# Mutational analysis of a nanobody designed against a DUF4258 protein

The target is a DUF4258 domain-containing protein from Chloroflexota.

Target sequence: MFIYDTQDLLESRQRLRVSVHALREAYKEGLRGRDIVYAIFKGRVIERYPDRDRVLILGPVAKSGLPLHVVCDYTNANEIVAVTVYVPDRSVWASDQVRRQH

Starting nanobody, numbered sequentially along the chain: QVQLVESGGGLVQAGGSLRLSCAASGSLDFIIRMGWYRQAPGKQRELVAAIGFNGGLKYADSVKGRFTISRDNAKNTVYLQMNSLKPGDTAVYYCNLRRLEDLRLVDYWGQGTQVTVSS

Predicted complex (target, then binder):
């Protein structure tokens, strides 16, 4: 299923779940589940994997503006799952939204 | 919780105009969209117009070109400008707000305002 933007994603299912793994990754950065939800809401889709029902979202942390990547999975018909989060590594990304070429 | 207060309904002659307003109060973070639905007697409630948090607009085909939805984010208020009104636009108009609440999509509804278009 193709997801155009975060409006489309957030309305595609009845609920959002943040996985235990995503919460653990957020805690490493001093973030909470609420920060993941905010980043999805204020973010945009920067990569799409419709064959695997996944999108990569770039969104800000509310207080700091820190760029956050959120991987969302919509395989389940009832829910979107934030499966992992991370701060983009500048050695891999030319900007928060563009991968470096090799 | 969210409260929605509608205003601007009434009786108008065909060809006339009305402007509906809906002011939202309460817990207003994570609003997914706001909009207007209408229900005529004996019919199902139908979407009239909606505006998403990204600014995307949606209109029922029957109102395109005649109705305009707009939003004042500072006041958390959505408006429906209804021009070139027809007797078929007669209905109760309901404000709707969809919000992400406790990780679920929740719909809030106003009490409705009557719009009556006389021929």
């Amino acid at each position: 299923m193709f997801i155009y933007d975060t409006q489309d994603l957030l309305e595609s299912r009845q609920r959002l779940r943040v996985s235990v793994h995503a919460l653990r990754e957020a805690y490493k950065e001093g973030l909470r589940g609420r920060d993941i939800v905010y980043a999805i809401f204020k973010g945009r889709v920067i990569e799409r994997y419709p064959d695997r029902d996944r999108v990569l979202i770039l969104g800000p942390v509310a207080k700091s503006g820190l760029p956050l990547h959120v991987v969302c999975d919509y395989t389940n018909a009832n829910e979107i799952v934030a499966v992992t989060v991370y701060v983009p590594d500048r050695s891999v990304w030319a900007s928060d939204q563009v991968r470096r070429q090799h | 919780q969210v409260q929605l207060v509608e205003s601007g309904g009434g009786l108008v002659q065909a060809g006339g105009s009305l402007r509906l307003s809906c002011a939202a109060s309460g817990s207003l973070d994570f609003i997914i969209r706001m909009g207007w639905y209408r229900q005529a007697p004996g019919k199902q409630r139908e979407l009239v117009a909606a505006i998403g948090f990204n600014g995307g607009l949606k209109y029922a085909d029957s109102v395109k070109g005649r109705f305009t939805i707009s939003r004042d984010n500072a006041k958390n208020t959505v408006y429906l400008q209804m021009n070139s009104l027809k007797p078929g636009d007669t209905a109760v108009y309901y404000c709707n707000l969809r919000r992400l609440e406790d990780l679920r999509l929740v719909d809030y509804w106003g009490q409705g305002t009557q719009v009556t278009v006389s021929s």

Every complex described here is a computed model, and every effect on binding is a prediction drawn from those models rather than a measurement.

## 1. I32N and L105W

The first design combines I32N in CDR1 with L105W in CDR3. Ile32 rests against target Leu10, Glu11 and Phe41, while Leu105 forms a backbone hydrogen bond with target Gln14. The pair is expected to reduce affinity, so the starting nanobody remains the running best.

Trp105 adds packing and hydrogen bonds around target Leu10, Arg13 and Gln14, and reaches Phe41. Asn32 gains a hydrogen bond to target Gln7 but gives up the isoleucine's packing, and binder Arg98 loses its salt bridge to target Glu11. These losses may outweigh the gains, although neither mutation is tested alone.

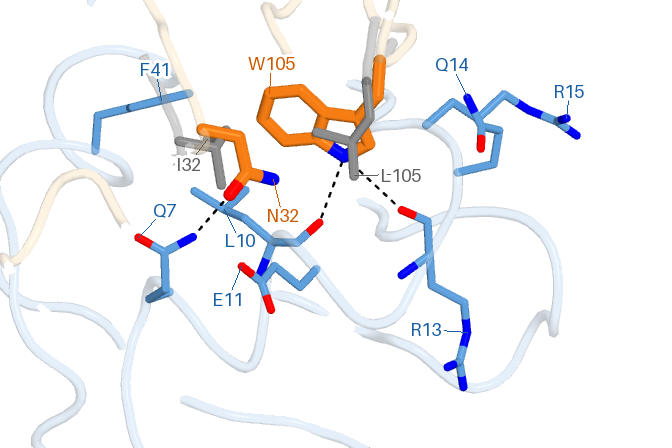
L105W and I32N near target Gln7, Leu10, Gln14 and Phe41, with old side chains in gray, new ones in orange and target residues in blue. Each close-up shows one of several predicted models, with close polar atoms joined by dashes; the text follows the consensus of the predictions, so the two can differ.

## 2. F53G

F53G removes a CDR2 ring that lies against target Thr6, Gln7, Leu10 and Phe41. Affinity is expected to fall sharply. Gly53 only grazes target Gln7 and loses the backbone hydrogen bond to it. Glycine probably leaves this surface uncovered and makes the loop more flexible.

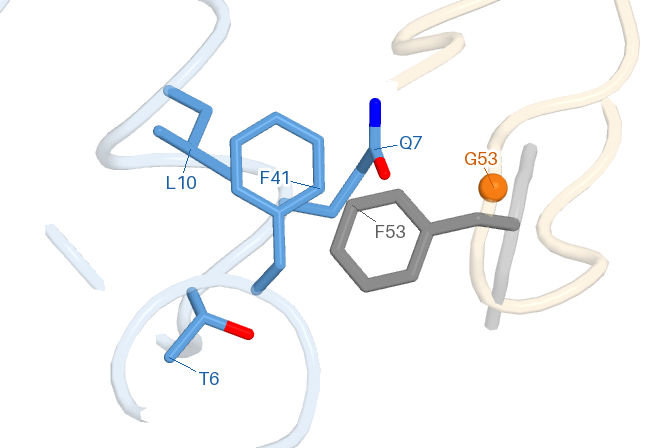
F53G beside target Thr6, Gln7, Leu10 and Phe41.

## 3. R33K and R104I

R33K and R104I replace two binder arginines: Arg33 forms a salt bridge with target Glu11, whereas Arg104 lies against the like-charged target Arg15. Together they are expected to reduce affinity.

Both new side chains make only marginal contact, and target Glu11 loses its salt bridges to binder positions 33 and 98. Lysine keeps the charge but may lack the reach and hydrogen-bonding geometry of arginine. Any relief of repulsion at position 104 appears insufficient to compensate.

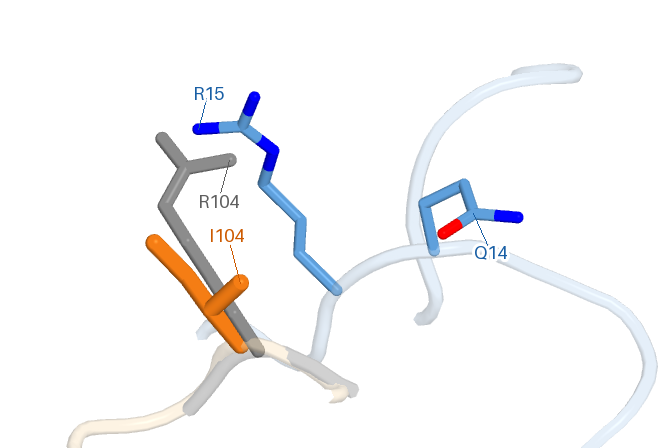
R104I beside target Gln14 and Arg15.

## 4. I31A

I31A shortens a CDR1 residue that only brushes target Phe41. The mutation is expected to reduce affinity. Ala31 is equally peripheral, but binder Phe53 loses its contacts with target Thr6 and Gln7. This suggests that Ile31 acts indirectly, by supporting the arrangement of the loops.

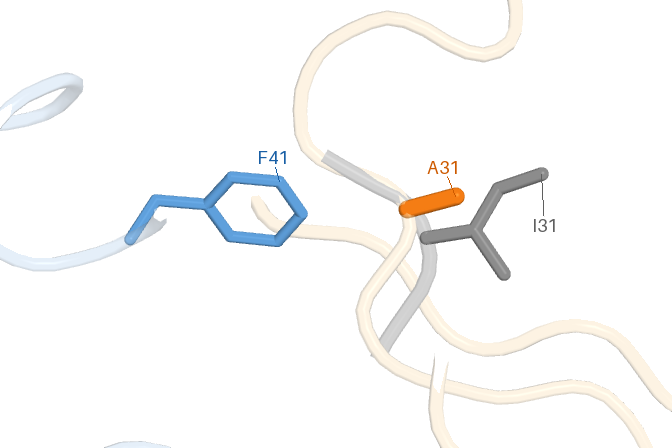
I31A near target Phe41.

## 5. I31V

I31V trims the same residue, at the edge of target Phe41, by one carbon. Affinity is expected to stay about the same, and the running best keeps Ile31. The contacts are unchanged, so a branched hydrophobic side chain may supply support that alanine cannot.

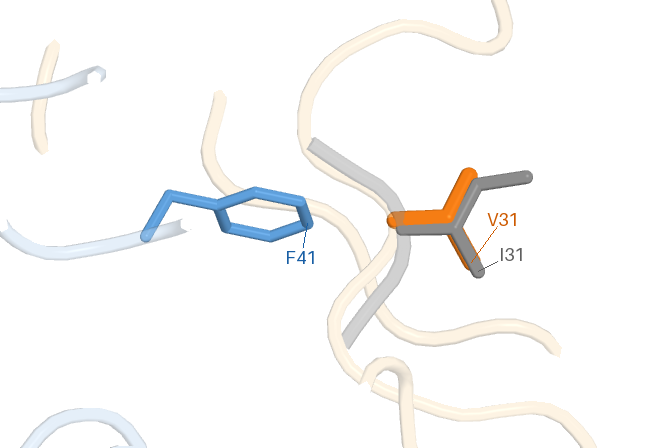
I31V near target Phe41.

## 6. I32R and R104Q

I32R puts a charge where Ile32 meets target Leu10, Glu11 and Phe41, and R104Q removes one beside target Arg15. The combination is expected to reduce affinity greatly. The binder cannot be placed reliably on the target, so no new contacts can be assigned. Arginine may suit the partly hydrophobic site poorly, but the two effects are not separated.

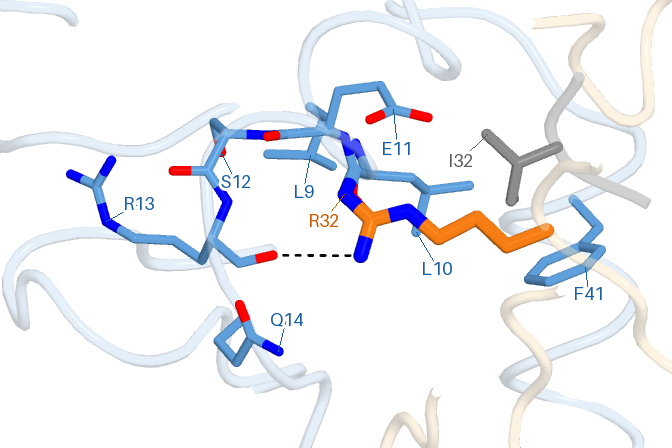
I32R with target residues including Leu10, Glu11 and Phe41.

## 7. G52M

G52M adds a long side chain in CDR2, where Gly52 scarcely reaches target Gln7. It is expected to leave affinity essentially unchanged and is not carried forward. Met52 settles against target Gln7, and binder Arg98 gains hydrogen bonds to the target backbone. Meanwhile binder Asn54 releases target Asp5 and Gln7, so gains and losses plausibly cancel.

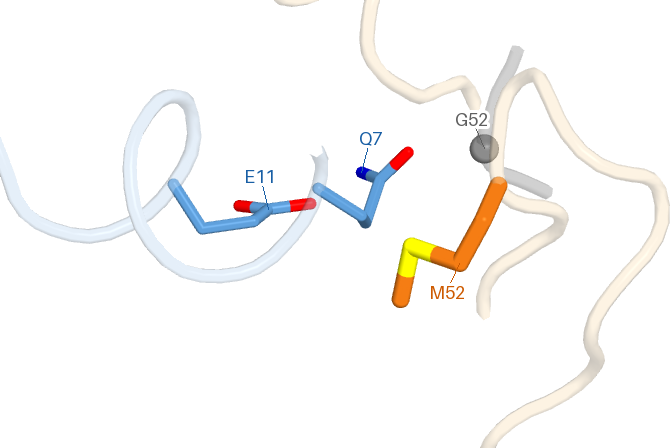
G52M near target Gln7 and Glu11.

## 8. D29I and F53L

D29I alters a CDR1 residue with no persistent target contact, and F53L replaces the ring touching target Thr6, Gln7, Leu10 and Phe41. These mutations are expected to enhance affinity, and both enter the running best.

Ile29 makes no stable contact either. Leu53 no longer reaches target Leu10 but keeps the other packing partners and the backbone hydrogen bond to Gln7. Leucine may fit this helical surface more comfortably than a rigid ring, though this design alone cannot assign the credit.

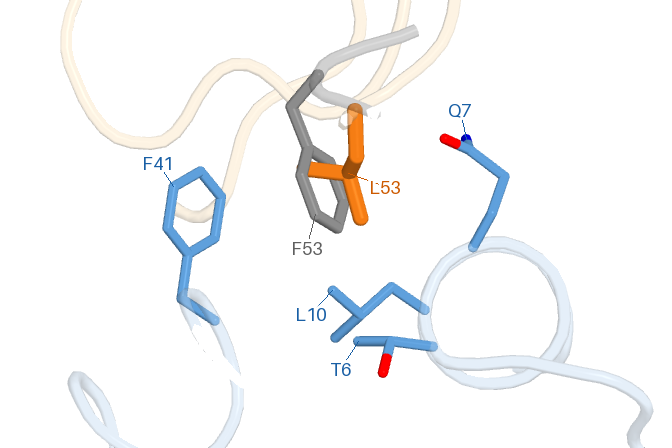
F53L beside target Thr6, Gln7, Leu10 and Phe41.

## 9. I31V and R33Y

I31V, on the fringe of target Phe41, is now paired with R33Y, which replaces a salt-bridge partner of target Glu11. A large reduction in affinity is expected. Val31 remains peripheral, while Tyr33 lies against the glutamate without offering a countercharge. Because I31V alone is neutral in the earlier background, the lost salt bridge is the likelier cause.

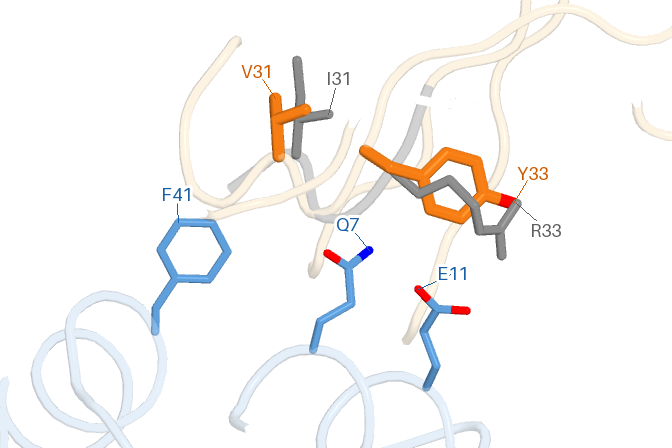
R33Y and I31V with target Gln7, Glu11 and Phe41.

## 10. L53V

L53V shortens the leucine that contacts target Thr6, Gln7 and Phe41. This is expected to reduce affinity. Val53 still meets target Gln7 and Phe41 but loses Thr6 and the backbone hydrogen bond to Gln7. Valine branches closer to the backbone and is probably too short to span the patch.

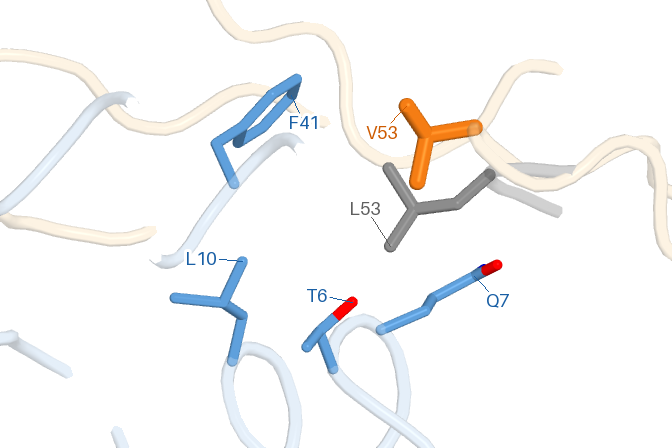
L53V beside target Thr6, Gln7, Leu10 and Phe41.

## 11. I29D

I29D restores the original aspartate where Ile29 has no lasting target contact. The reversion is expected to enhance affinity and becomes the running best. Asp29 shows no steady contact in this model, so the contacts do not explain the gain. With F53L now the only difference from the start, the benefit in design 8 can be traced to the leucine.

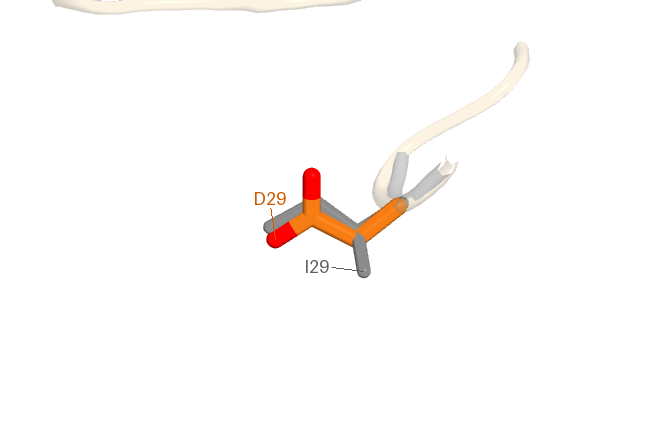
I29D, with no target residue close enough to be drawn.

## 12. G52S and L53N

G52S and L53N make adjacent CDR2 positions polar. Gly52 lightly touches target Gln7, and Leu53 covers target Thr6, Gln7 and Phe41. The double mutation is expected to reduce affinity.

Ser52 packs against target Gln7, but Asn53 makes only glancing contacts, and binder Arg98 loses its salt bridge. An amide may be a poor substitute for leucine's nonpolar surface, although the serine could also contribute.

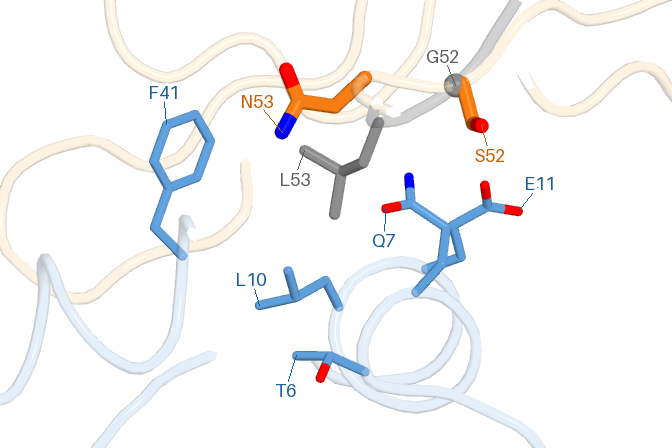
L53N and G52S near target Thr6, Gln7 and Phe41.

## 13. F30V and L105F

F30V shrinks a residue touching target Phe41, while L105F enlarges one that now lies against target Leu10, Gln14 and Arg15. Reduced affinity is expected.

Val30 retains target Phe41, and Phe105 adds target Leu16. However, binder Leu103 loses its packing with Leu16, and binder Arg98 loses a hydrogen bond to the target Leu10 backbone. The larger ring may displace its neighbours, or valine may cover too little surface.

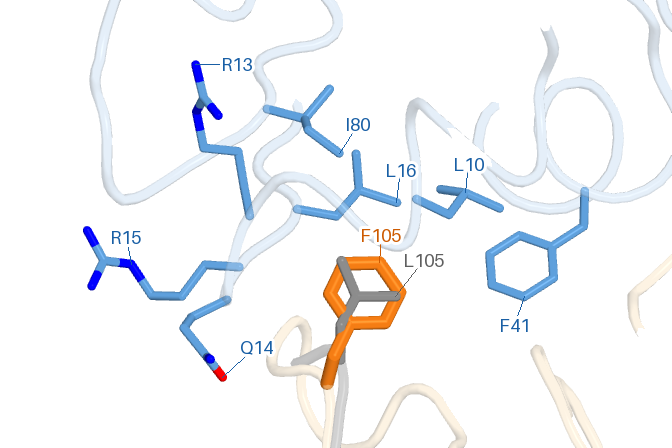
L105F among target Leu10, Gln14, Arg15 and Leu16.

## 14. L103V

L103V shortens a CDR3 residue that engages target Leu16 through both packing and a backbone-to-backbone hydrogen bond. The mutation is expected to enhance affinity and joins F53L in the running best.

Val103 keeps the hydrogen bond but not the packing. Elsewhere, binder Phe30 gains target Val37 and Tyr38, and binder Ile32 gains target Phe41. Valine favors an extended backbone, which may suit pairing with the target strand and let CDR1 sit closer.

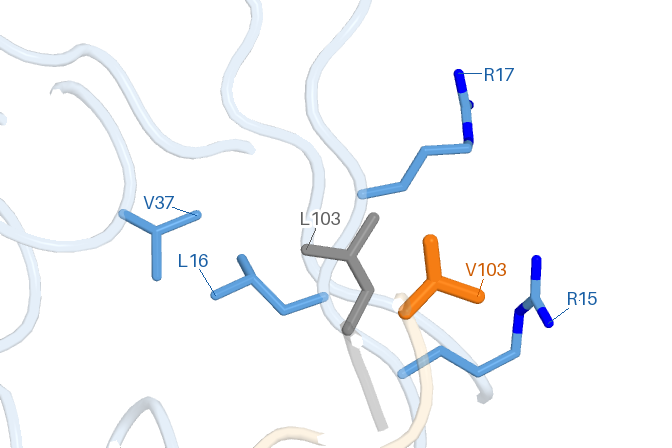
L103V near target Arg15, Leu16, Arg17 and Val37.

## 15. L53N and R98K

This design combines L53N with R98K. Leu53 touches target Thr6 and Gln7, while Arg98 bridges to target Glu11 and hydrogen-bonds to the backbone of target Leu10 and Arg13. The pair is expected to reduce affinity.

Asn53 keeps the backbone bond to target Gln7 and adds a hydrogen bond to the target Phe41 backbone, but loses the packing. Lys98 hardly reaches target Glu11. Either loss could account for the result.

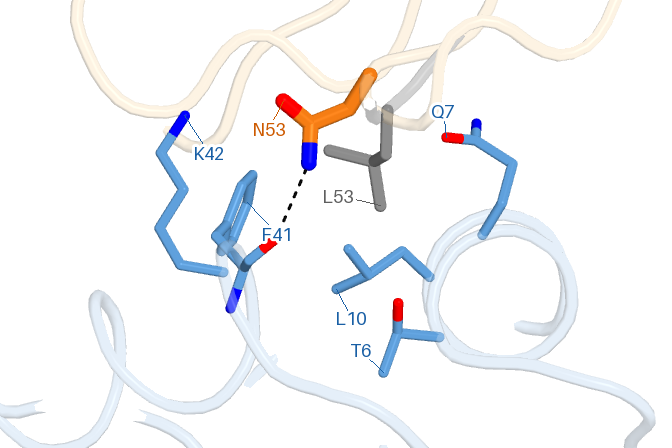
L53N near target Thr6, Gln7, Phe41 and Lys42.

## 16. R98V

R98V alone removes the arginine linking target Leu10, Glu11 and Arg13. It is expected to reduce affinity severely. Val98 has no stable target contact, and binder Phe30, Leu53 and Leu100 each lose some packing. The arginine therefore seems to anchor the wider interface through polar bonds that valine cannot form.

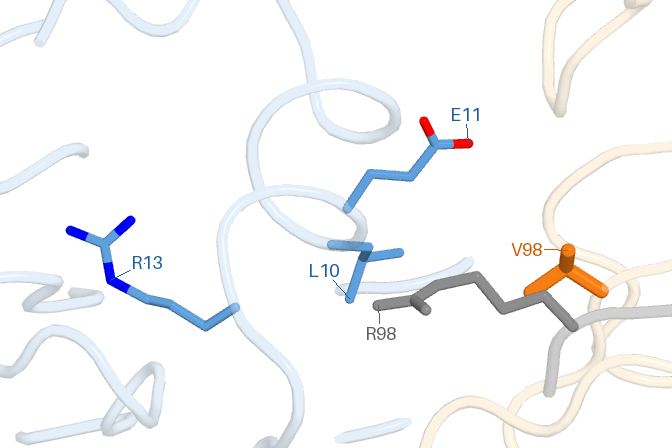
R98V with target Leu10, Glu11 and Arg13.

## 17. I32V and L105V

I32V and L105V each remove one carbon, from Ile32 against target Leu10 and Phe41 and from Leu105 against target Gln14 and Arg15. A steep reduction in affinity is expected. The modelled complex is too uncertain for its contacts to be read. Shortening both side chains may loosen two loops at once, but their separate contributions are unknown.

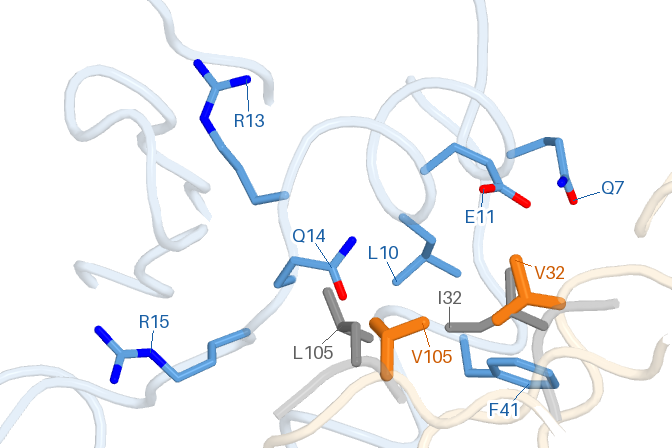
L105V and I32V with target Leu10, Gln14, Arg15 and Phe41.

## 18. R33N

R33N substitutes a short, neutral amide for the CDR1 arginine paired with target Glu11. The change is expected to reduce affinity strongly, leaving the running best as it is.

Asn33 hydrogen-bonds to target Glu11, and binder Lys58 forms salt bridges with target Asp8 and Glu11, but binder Phe30 and Leu53 lose packing. As with lysine and tyrosine here, the replacement probably lacks arginine's combination of charge and reach.

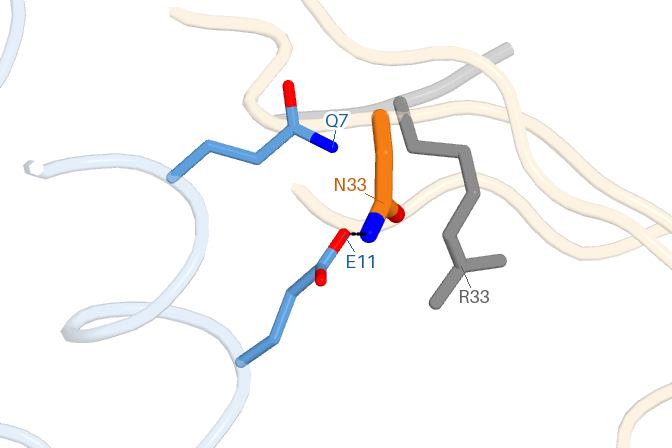
R33N near target Gln7 and Glu11.

## The final design and the target's preferences

The best design overall is design 14, which carries F53L and L103V. Together they are expected to enhance affinity greatly over the start, and the interface is modelled with confidence.

Final sequence: QVQLVESGGGLVQAGGSLRLSCAASGSLDFIIRMGWYRQAPGKQRELVAAIGLNGGLKYADSVKGRFTISRDNAKNTVYLQMNSLKPGDTAVYYCNLRRLEDVRLVDYWGQGTQVTVSS

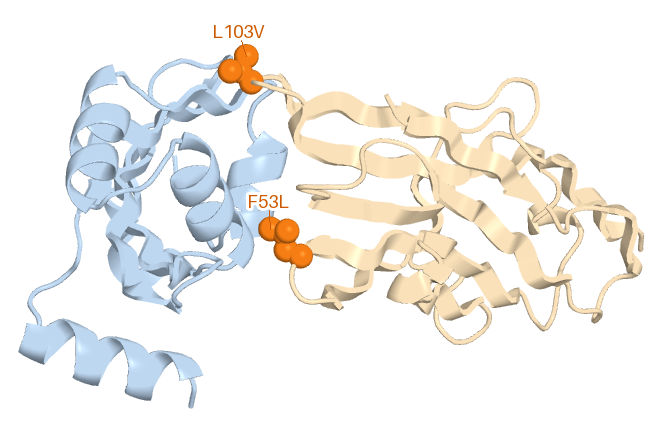
The final complex, with the target in pale blue, the binder in pale orange and side chains that differ from the start as orange spheres.

The predictions favor arginine at binder positions 33 and 98. Both pair with target Glu11, and Arg98 also holds the backbone of target Leu10 and Arg13. Every design replacing either has lower predicted affinity, including the double mutants that preserve the charge with lysine.

Around this polar centre, the models favor hydrophobic side chains of closely matched size. Binder Phe30, Ile32 and Leu100 gather around target Phe41 and between them cover target Leu10, Leu16, Val37 and Tyr38. Against target Thr6 and Gln7, leucine is the preferred residue among those tried at binder position 53. Binder Val103 and Leu105 pair their backbones with target Leu16 and Gln14. At the binder's periphery, position 31 accepts isoleucine or valine, and position 29 favors aspartate over isoleucine, perhaps because of a salt bridge to target Arg34 seen in the final model.

The predictions argue against truncating binder position 31 to alanine or position 53 to valine or glycine. Less certainly, because the evidence comes from paired mutations, they also disfavor polar residues at 32 and 53 and resizing at 30, 32 and 105. New contacts are most promising when they leave both arginine anchors and the existing packing intact.